# A nanobody against a Hexamitidae translation initiation inhibitor

The target is a translation initiation inhibitor from Hexamitidae.

Target sequence: MPTPTFLVCPDVVKFENVGQIAVVNGMVYLGGSVGIDKSGTLHKTLEEQTRQTFDNIRKCLEYANSGLDCIVSLNIFLSTSLSDSEEARFNELYREVFCTPATRPCRCCVRAQLQEGLLVEVVNVVAAQK

Starting nanobody, numbered sequentially along the chain: QVQLQESGGGLVMTGGSLRLSCAVSGRTVDKIAVAWFRQAPGKEREFVSGMLLGFGAMYSADSVKDRFTISRDKTKNTVYLQMNSLKPEDTAVYYCAALTNIVGARRVDPEEFDYWGQGTQVTVSS

Predicted starting complex, target first:
């Protein structure tokens, strides 16, 4: 049975209890991604956190010879504190990131009580290596 | 109120290792950022390494990130800085600092930190 290889992208914040990037059988698995940049800054707004979250994902995937266009599936947790209009804004930003409708990743999106300050967390990103 | 006390400084040879400790006390320590800064003579205080304690998020200055590791012991409310492969240019007073409002703050900017320890001297000799 193949054993996963674990990587750490130097340009993305590391969490002490979380494997950041795992590669096995040509597939890439990411730990949970949030809107904290590599200087430790948690951005204030949903837009800033969403853009930072997907920038972190992109960097981790590229570090593992993958990319946003290679994502198979992901899950999205949106904070229970968000309004319906804020959720709509998140989906506008999401469509900018995945701008080709025919190849958008498999997705589940739910509301969750996230750690204080988090408005979005993207989890269970699975992508194919290029 | 948060109180910080550094320990573990001293004299060490080039290539050696040293572990600094920052004991954190106060009402709530799981919702703060703790960071190490250093100040060499004649220089401004500069960021070294930090941790968002609630998230376990760790971040370091590029100049030290392959040699210094931040960690913590929750049961002792202590944050550690493990410094390996020390160089004479690492000689400085090292300060532990804490920030209690973590949303939006720049965690590499000393002006953002509300609480500071007294500092501990690290001297790296040839």
């Amino acid at each position: 049975m193949p054993t996963p290889t674990f990587l750490v992208c130097p340009d993305v914040v590391k969490f002490e209890n979380v494997g950041q990037i795992a590669v096995v059988n040509g597939m890439v698995y990411l730990g949970g991604s949030v809107g904290i940049d590599k200087s430790g800054t948690l951005h204030k707004t949903l837009e800033e956190q969403t853009r930072q979250t997907f920038d972190n994902i992109r960097k981790c995937l590229e570090y593992a010879n993958s990319g946003l266009d290679c994502i198979v599936s992901l899950n999205i947790f949106l904070s229970t504190s968000l309004s319906d209009s804020e959720e709509a804004r998140f989906n506008e930003l999401y469509r900018e990131v995945f701008c080709t409708p025919a190849t958008r990743p498999c997705r589940c999106c739910v509301r969750a009580q996230l750690q204080e300050g988090l408005l979005v967390e993207v989890v269970n990103v699975v992508a194919a290596q290029k | 109120q948060v109180q910080l006390q550094e320990s573990g400084g001293g004299l060490v040879m080039t290539g050696g290792s040293l572990r600094l400790s920052c004991a954190v006390s106060g009402r709530t320590v799981d919702k703060i950022a703790v960071a190490w800064f250093r100040q060499a003579p004649g220089k401004e205080r500069e960021f070294v390494s930090g941790m968002l304690l609630g998230f376990g998020a760790m971040y370091s200055a590029d100049s030290v990130k392959d040699r210094f590791t931040i960690s913590r012991d929750k049961t002792k409310n202590t944050v550690y800085l493990q410094m390996n492969s020390l160089k004479p240019e690492d000689t400085a007073v090292y300060y532990c600092a804490a920030l209690t409002n973590i949303v939006g703050a720049r965690r590499v900017d000393p002006e953002e930190f509300d609480y500071w320890g007294q500092g501990t001297q690290v001297t790296v000799s040839s």

All structures and binding outcomes here are computed predictions, not measurements.

## The CDR2 loop

If G56I is made, binding is predicted to be far poorer. In the starting design, our first incumbent, CDR2 residue G56 forms a backbone-to-backbone hydrogen bond with target E16. The variant cannot be placed reliably on the target. Glycine may allow a close approach or a backbone shape that isoleucine resists.

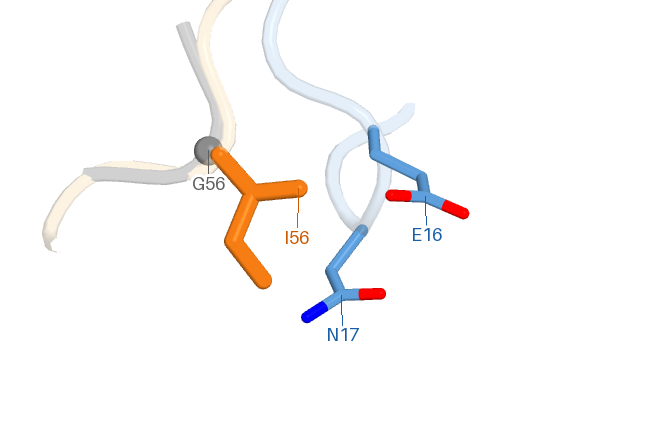
G56I beside target E16 and N17, with the old side chain in gray, the new one in orange and target residues in blue. Each close-up shows one of several predicted models, with close polar atoms joined by dashes; the text goes by what most predictions agree on, which may be fewer bonds.

Carrying G54P/F55L/R107E, the binder is expected to bind far worse than the incumbent. In CDR2, G54 grazes target Q115, while F55 rests against target F15, I36, L42, Q115 and L118. In CDR3, R107 lies against target G40 and hydrogen-bonds to its backbone. No dependable pose emerges, and we cannot tell whether the stiffer backbone, smaller hydrophobe or reversed charge is responsible.

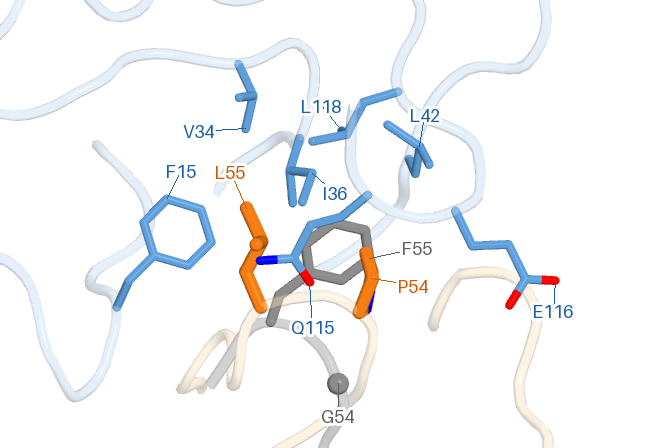
F55L and G54P with target F15, I36, L42, Q115 and L118.

## CDR3 and the target loop around L42

The predicted effect of N101F on binding is favorable, and this variant becomes the incumbent. The CDR3 asparagine has no persistent contact with the target, whereas phenylalanine reaches target L42, plausibly covering some nonpolar surface. Elsewhere, binder G54 gains a backbone hydrogen bond to target Q115 and binder Y59 meets target K38, although binder D62 comes close to the like-charged target D11.

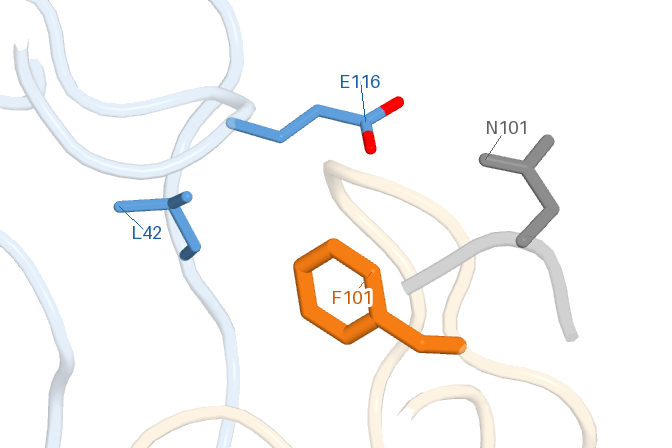
N101F with target L42 and E116.

For A105R/R106K, the prediction is weakened binding, so the incumbent stays. In CDR3, A105 gives up its backbone hydrogen bond to target T41 and R106 its packing against target S39; both replacements merely brush T41. The recent G54 and Y59 contacts disappear, as does a salt bridge from binder K65 to target D11, suggesting a shift across the interface.

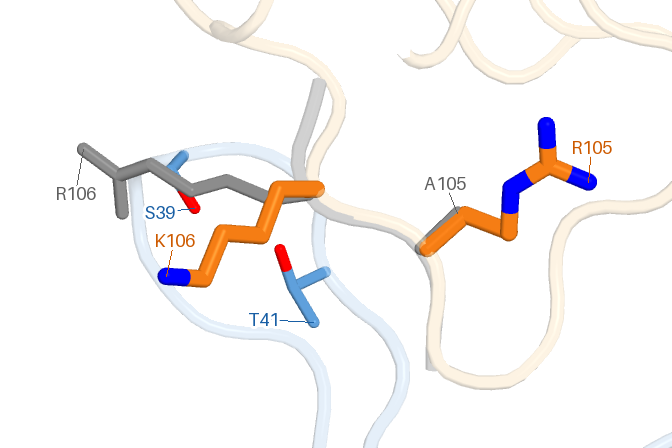
A105R and R106K with target S39 and T41.

The F55I/F101Y form is predicted to grip the target less tightly and is set aside. I55 keeps target F15 and Q115 but no longer reaches I36 or L118. Y101 loses its hold on target L42, and binder L52 also leaves target I36. Either the smaller side chain at 55 or the added hydroxyl at 101 could be loosening this hydrophobic cluster.

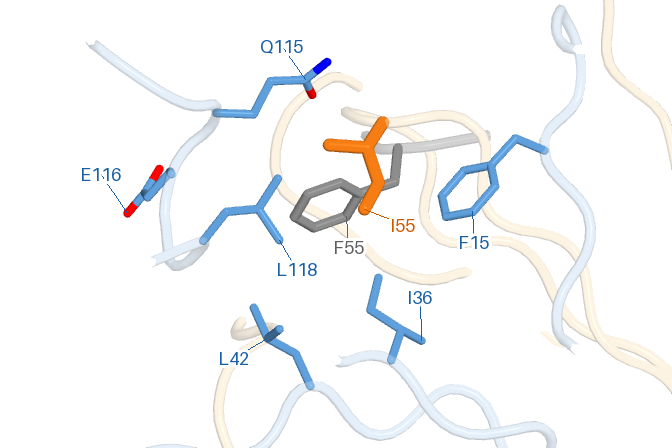
F55I with target F15, I36, L42, Q115 and L118.

## The target's E116, S39 and E16 regions

G54R/R107G comes out as favorable for predicted binding, and both mutations are carried forward. R54 keeps the backbone hydrogen bond to target Q115 and adds packing and a salt bridge with target E116, a natural partner for arginine. G107 loses the old arginine's contacts with target G40 but retains a backbone hydrogen bond with target S39. Binder F55 picks up target L42 as F101 and V103 release it, and binder M51 leaves target E16. The salt bridge is an attractive explanation, but neither mutation is tested alone.

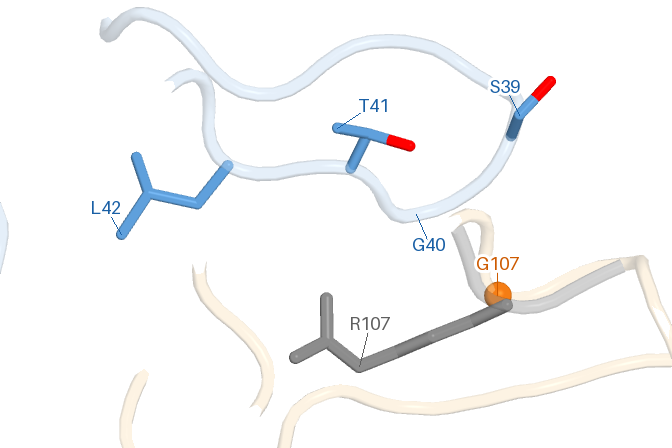
R107G with target S39, G40, T41 and L42.

If G56D/G104V is introduced, binding is likely to be far poorer. Both glycines make backbone-to-backbone hydrogen bonds, G56 with target E16 and G104 with target L42, and the variant finds no convincing binding position. Side chains may crowd these close approaches, and D56 would also put a negative charge near E16.

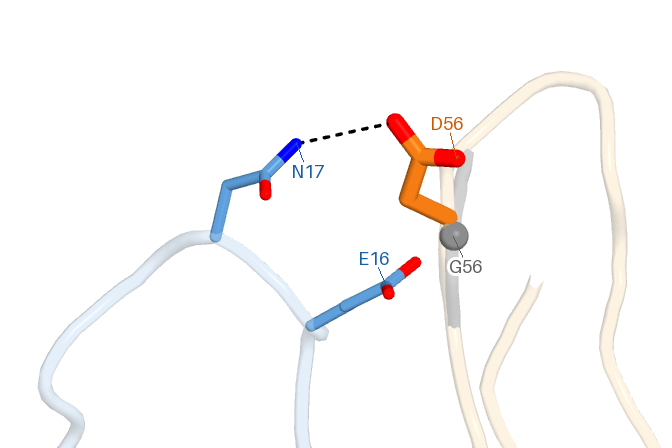
G56D with target E16 and N17.

With R106K/V108D, the binder is predicted to bind better, giving a new incumbent. Position 106 only skims target S39 and T41, before and after. D108 preserves the valine's packing against target S39 and adds a backbone-to-backbone hydrogen bond with it. Since that bond does not use the carboxylate, any benefit from aspartate may lie in how CDR3 settles, though the two mutations share the credit.

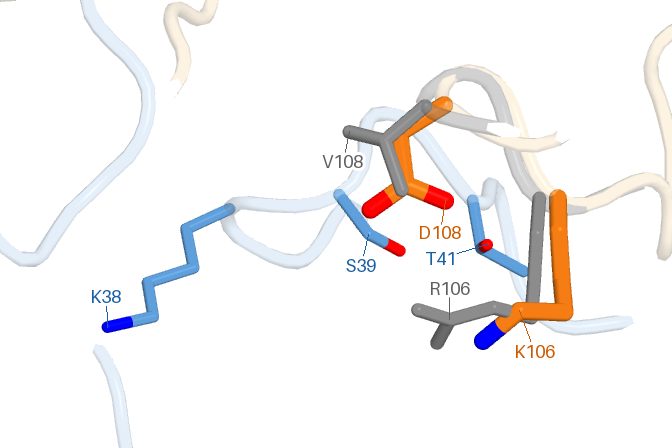
V108D and R106K with target K38, S39 and T41.

The computed effect of K31E/G56L/A57D on binding is strongly detrimental. In the incumbent, K31 of CDR1 forms a salt bridge with target E116, G56 bonds to the backbone of target E16, and A57 sits against target F15. The variant has no trustworthy pose. Each change is suspect: like charges face each other, glycine gains bulk, and an acid arrives beside an aromatic ring.

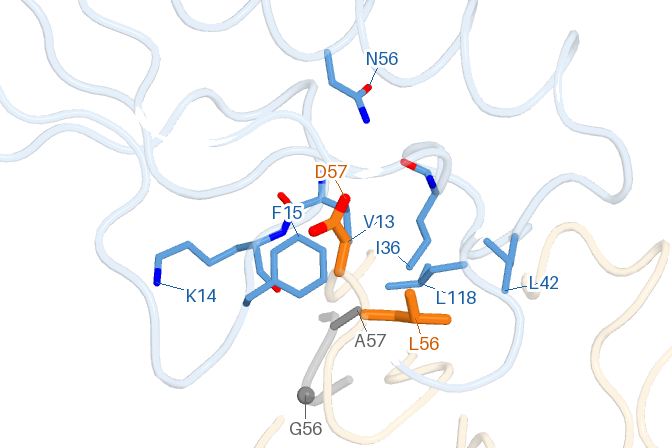
A57D and G56L, laid onto the earlier design's pose, with target V13, K14, F15, I36 and L42.

For A105R alone, predicted binding is essentially unchanged, and the alanine stays. The backbone hydrogen bond to target T41 again gives way to glancing contact, here with target G40 and T41. That bond therefore looks dispensable in this incumbent. The earlier A105R/R106K setback may reflect the pairing or the different CDR3 background.

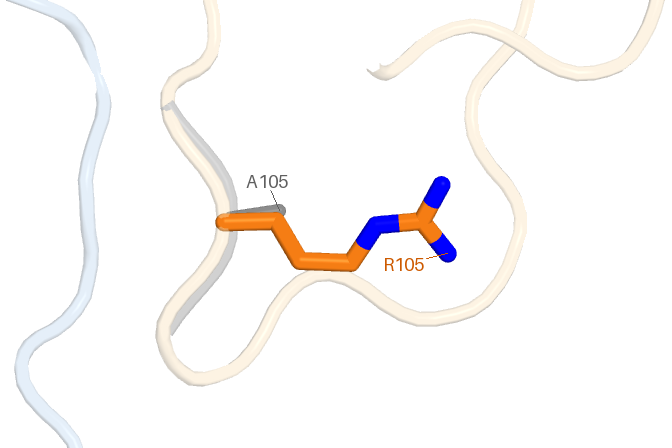
A105R, with no target residue close enough to be drawn.

## CDR1, CDR3 and the hydrophobic center

The V29L/L99V form is expected to grip the target about as tightly as the incumbent and is not kept. Neither position, in CDR1 and CDR3 respectively, contacts the target consistently before or after. Binder M51 and F101 regain target E16 and L42, and binder D62 forms a salt bridge with target K38, all without a clear predicted benefit.

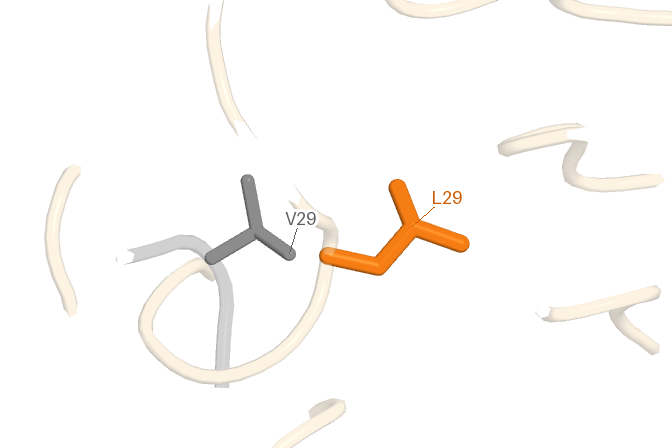
V29L, with no target residue close enough to be drawn.

G56R/A57I/D108N is predicted to be highly unfavorable for binding. Locally it looks reasonable: R56 keeps the backbone bond to target E16 and adds a salt bridge, I57 reaches target V13 as well as F15, and N108 preserves the contacts with target S39. But binder F55 loses target F15, and framework R72 loses both its packing and its salt bridge with E16. The larger side chains may be displacing established partners, so keeping the backbone bond at 56 is apparently not enough.

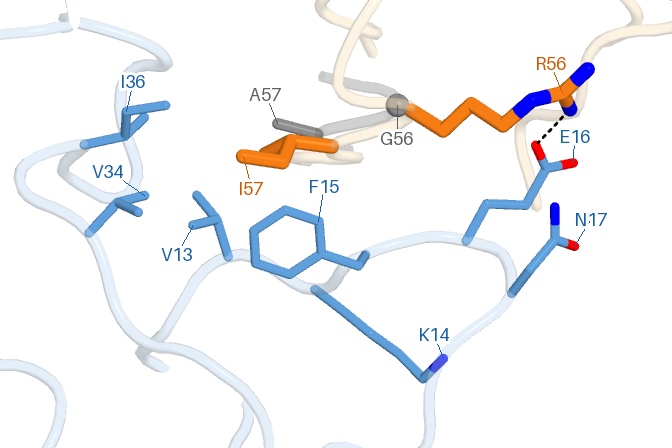
A57I and G56R with target V13, F15, E16, V34 and I36.

If F55Q/V103L is made, binding is likely to be poorer. Q55 stays against target I36 and hydrogen-bonds to the backbone of target E116, but abandons F15, L42, Q115 and L118. In CDR3, L103 adds target L42 to the valine's contact with target K44. Binder K31, M51 and A57 also gain packing. My reading is that these additions cannot replace an aromatic ring in a largely nonpolar site, although V103L may contribute to the loss.

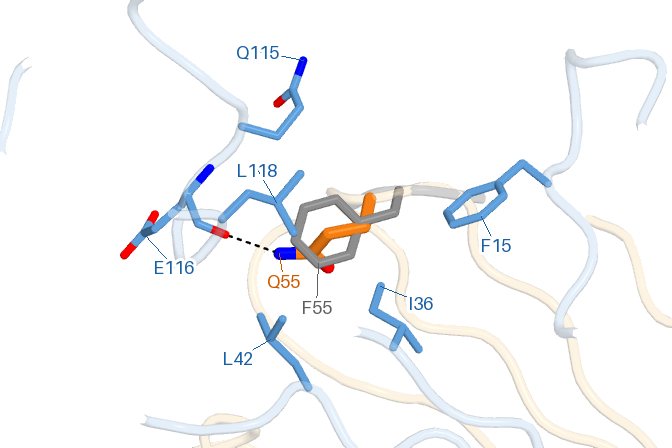
F55Q with target F15, I36, L42, Q115 and L118.

Carrying K31R/V103D, the binder is predicted to bind worse than the incumbent. R31 retains the salt bridge with target E116 and adds packing, but binder D30 now lies near that same acid. D103 trades the valine's packing against target K44 for slight contact with L42 and K44, and forms no salt bridge. Lost nonpolar contact and charge repulsion are both plausible costs.

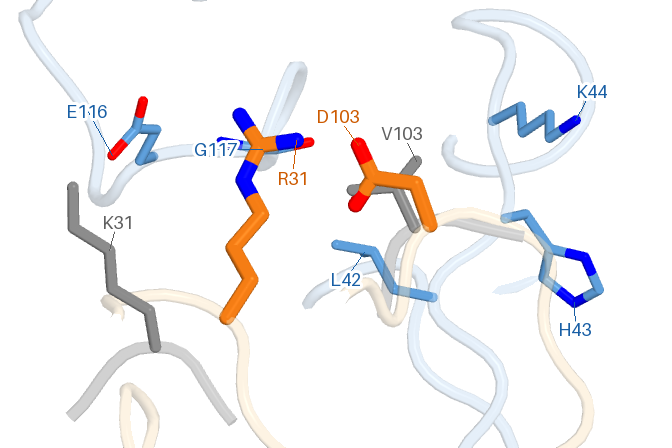
K31R and V103D with target L42, K44 and E116.

The predicted effect of L99V alone is neutral, leaving the incumbent in place. Neither side chain engages the target steadily. Binder M51 meets target E16, M58 meets target F15 and D62 pairs with target K38, so again extra contacts appear without a clear gain.

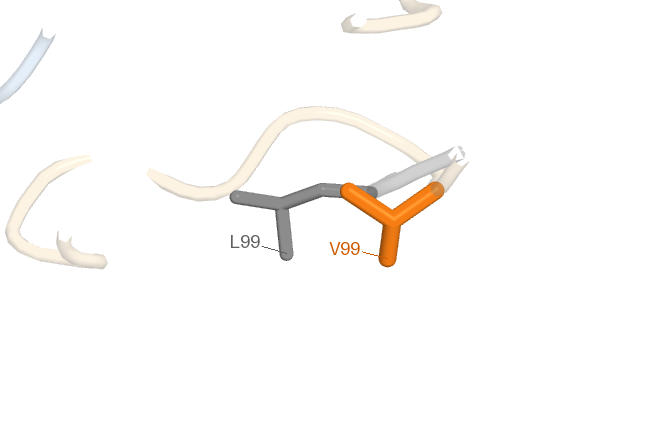
L99V, with no target residue close enough to be drawn.

For I32L/L99V/T100V, the prediction is improved binding, and all three mutations enter the incumbent. None of these CDR1 and CDR3 positions has a lasting target contact, before or after. Binder R54 recovers its backbone hydrogen bond to target Q115, while the M51 and M58 contacts seen with L99V alone return. Since L99V was neutral by itself, the gain probably needs I32L, T100V or the combination. The contacts explain little here; better support for the loops is one possibility.

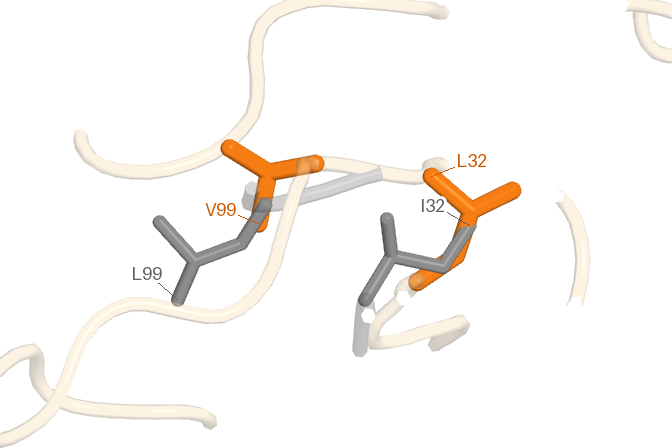
I32L and L99V, with no target residue close enough to be drawn.

The F55L/A57F/Y59G form is predicted to grip the target far less tightly. These CDR2 mutations shrink the ring that spans the hydrophobic site, enlarge the alanine against target F15, and remove the tyrosine lying along target K38, S39 and G40. No reliable complex results, so the damage cannot be assigned to any one of them.

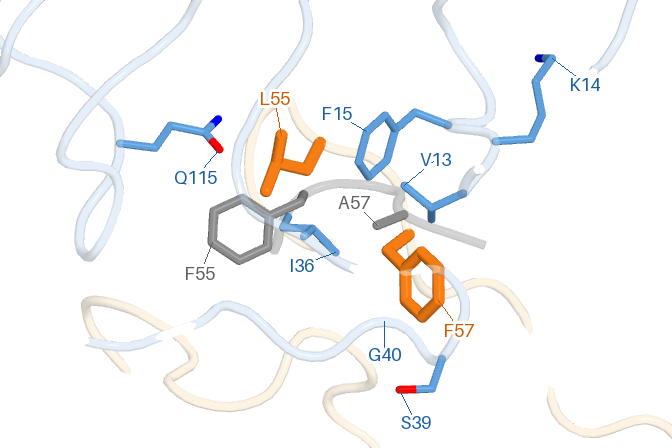
F55L and A57F with target V13, F15, I36, S39 and Q115.

## The interface as a whole

The best design carries I32L/G54R/L99V/T100V/N101F/R106K/R107G/V108D. It is predicted to bind far better than the starting nanobody, and its interface is modelled with confidence.

Final sequence: QVQLQESGGGLVMTGGSLRLSCAVSGRTVDKLAVAWFRQAPGKEREFVSGMLLRFGAMYSADSVKDRFTISRDKTKNTVYLQMNSLKPEDTAVYYCAAVVFIVGAKGDDPEEFDYWGQGTQVTVSS

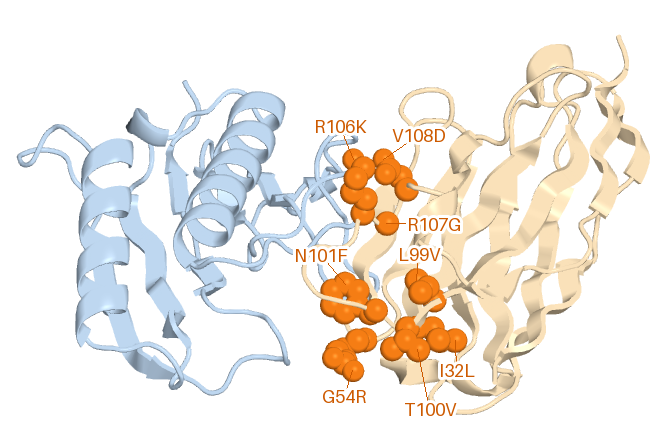
The final complex, with the target in pale blue, the binder in pale orange and side chains that differ from the start as orange spheres.

The predictions favor a hydrophobic center, with binder F55 against target F15, I36, L42, Q115 and L118, flanked by L52 and a small A57. Phenylalanine at binder position 101, near target L42, is the one improvement shown in isolation. Beside it, valine at 103 suits target L42 and K44, and tyrosine at 59 covers target K38 to G40.

Around this center, the favored design pairs backbone with backbone: binder G56 and M58 with target E16 and K14, G104 with target L42, and G107 and D108 with target S39. Complementary charges complete the interface, with binder R54 facing target E116, R72 facing E16, K65 facing D11 and D62 facing K38, although D62 also remains near D11.

The predictions argue against replacing G56 or F55, and against enlarging or charging A57. Every variant that does so fares worse, though only G56I is tested alone. On similarly mixed evidence, they favor keeping G104 and avoiding acids at binder positions 31 and 103. Above all, they discourage adding a new contact at the expense of the existing packing around target F15 and E16.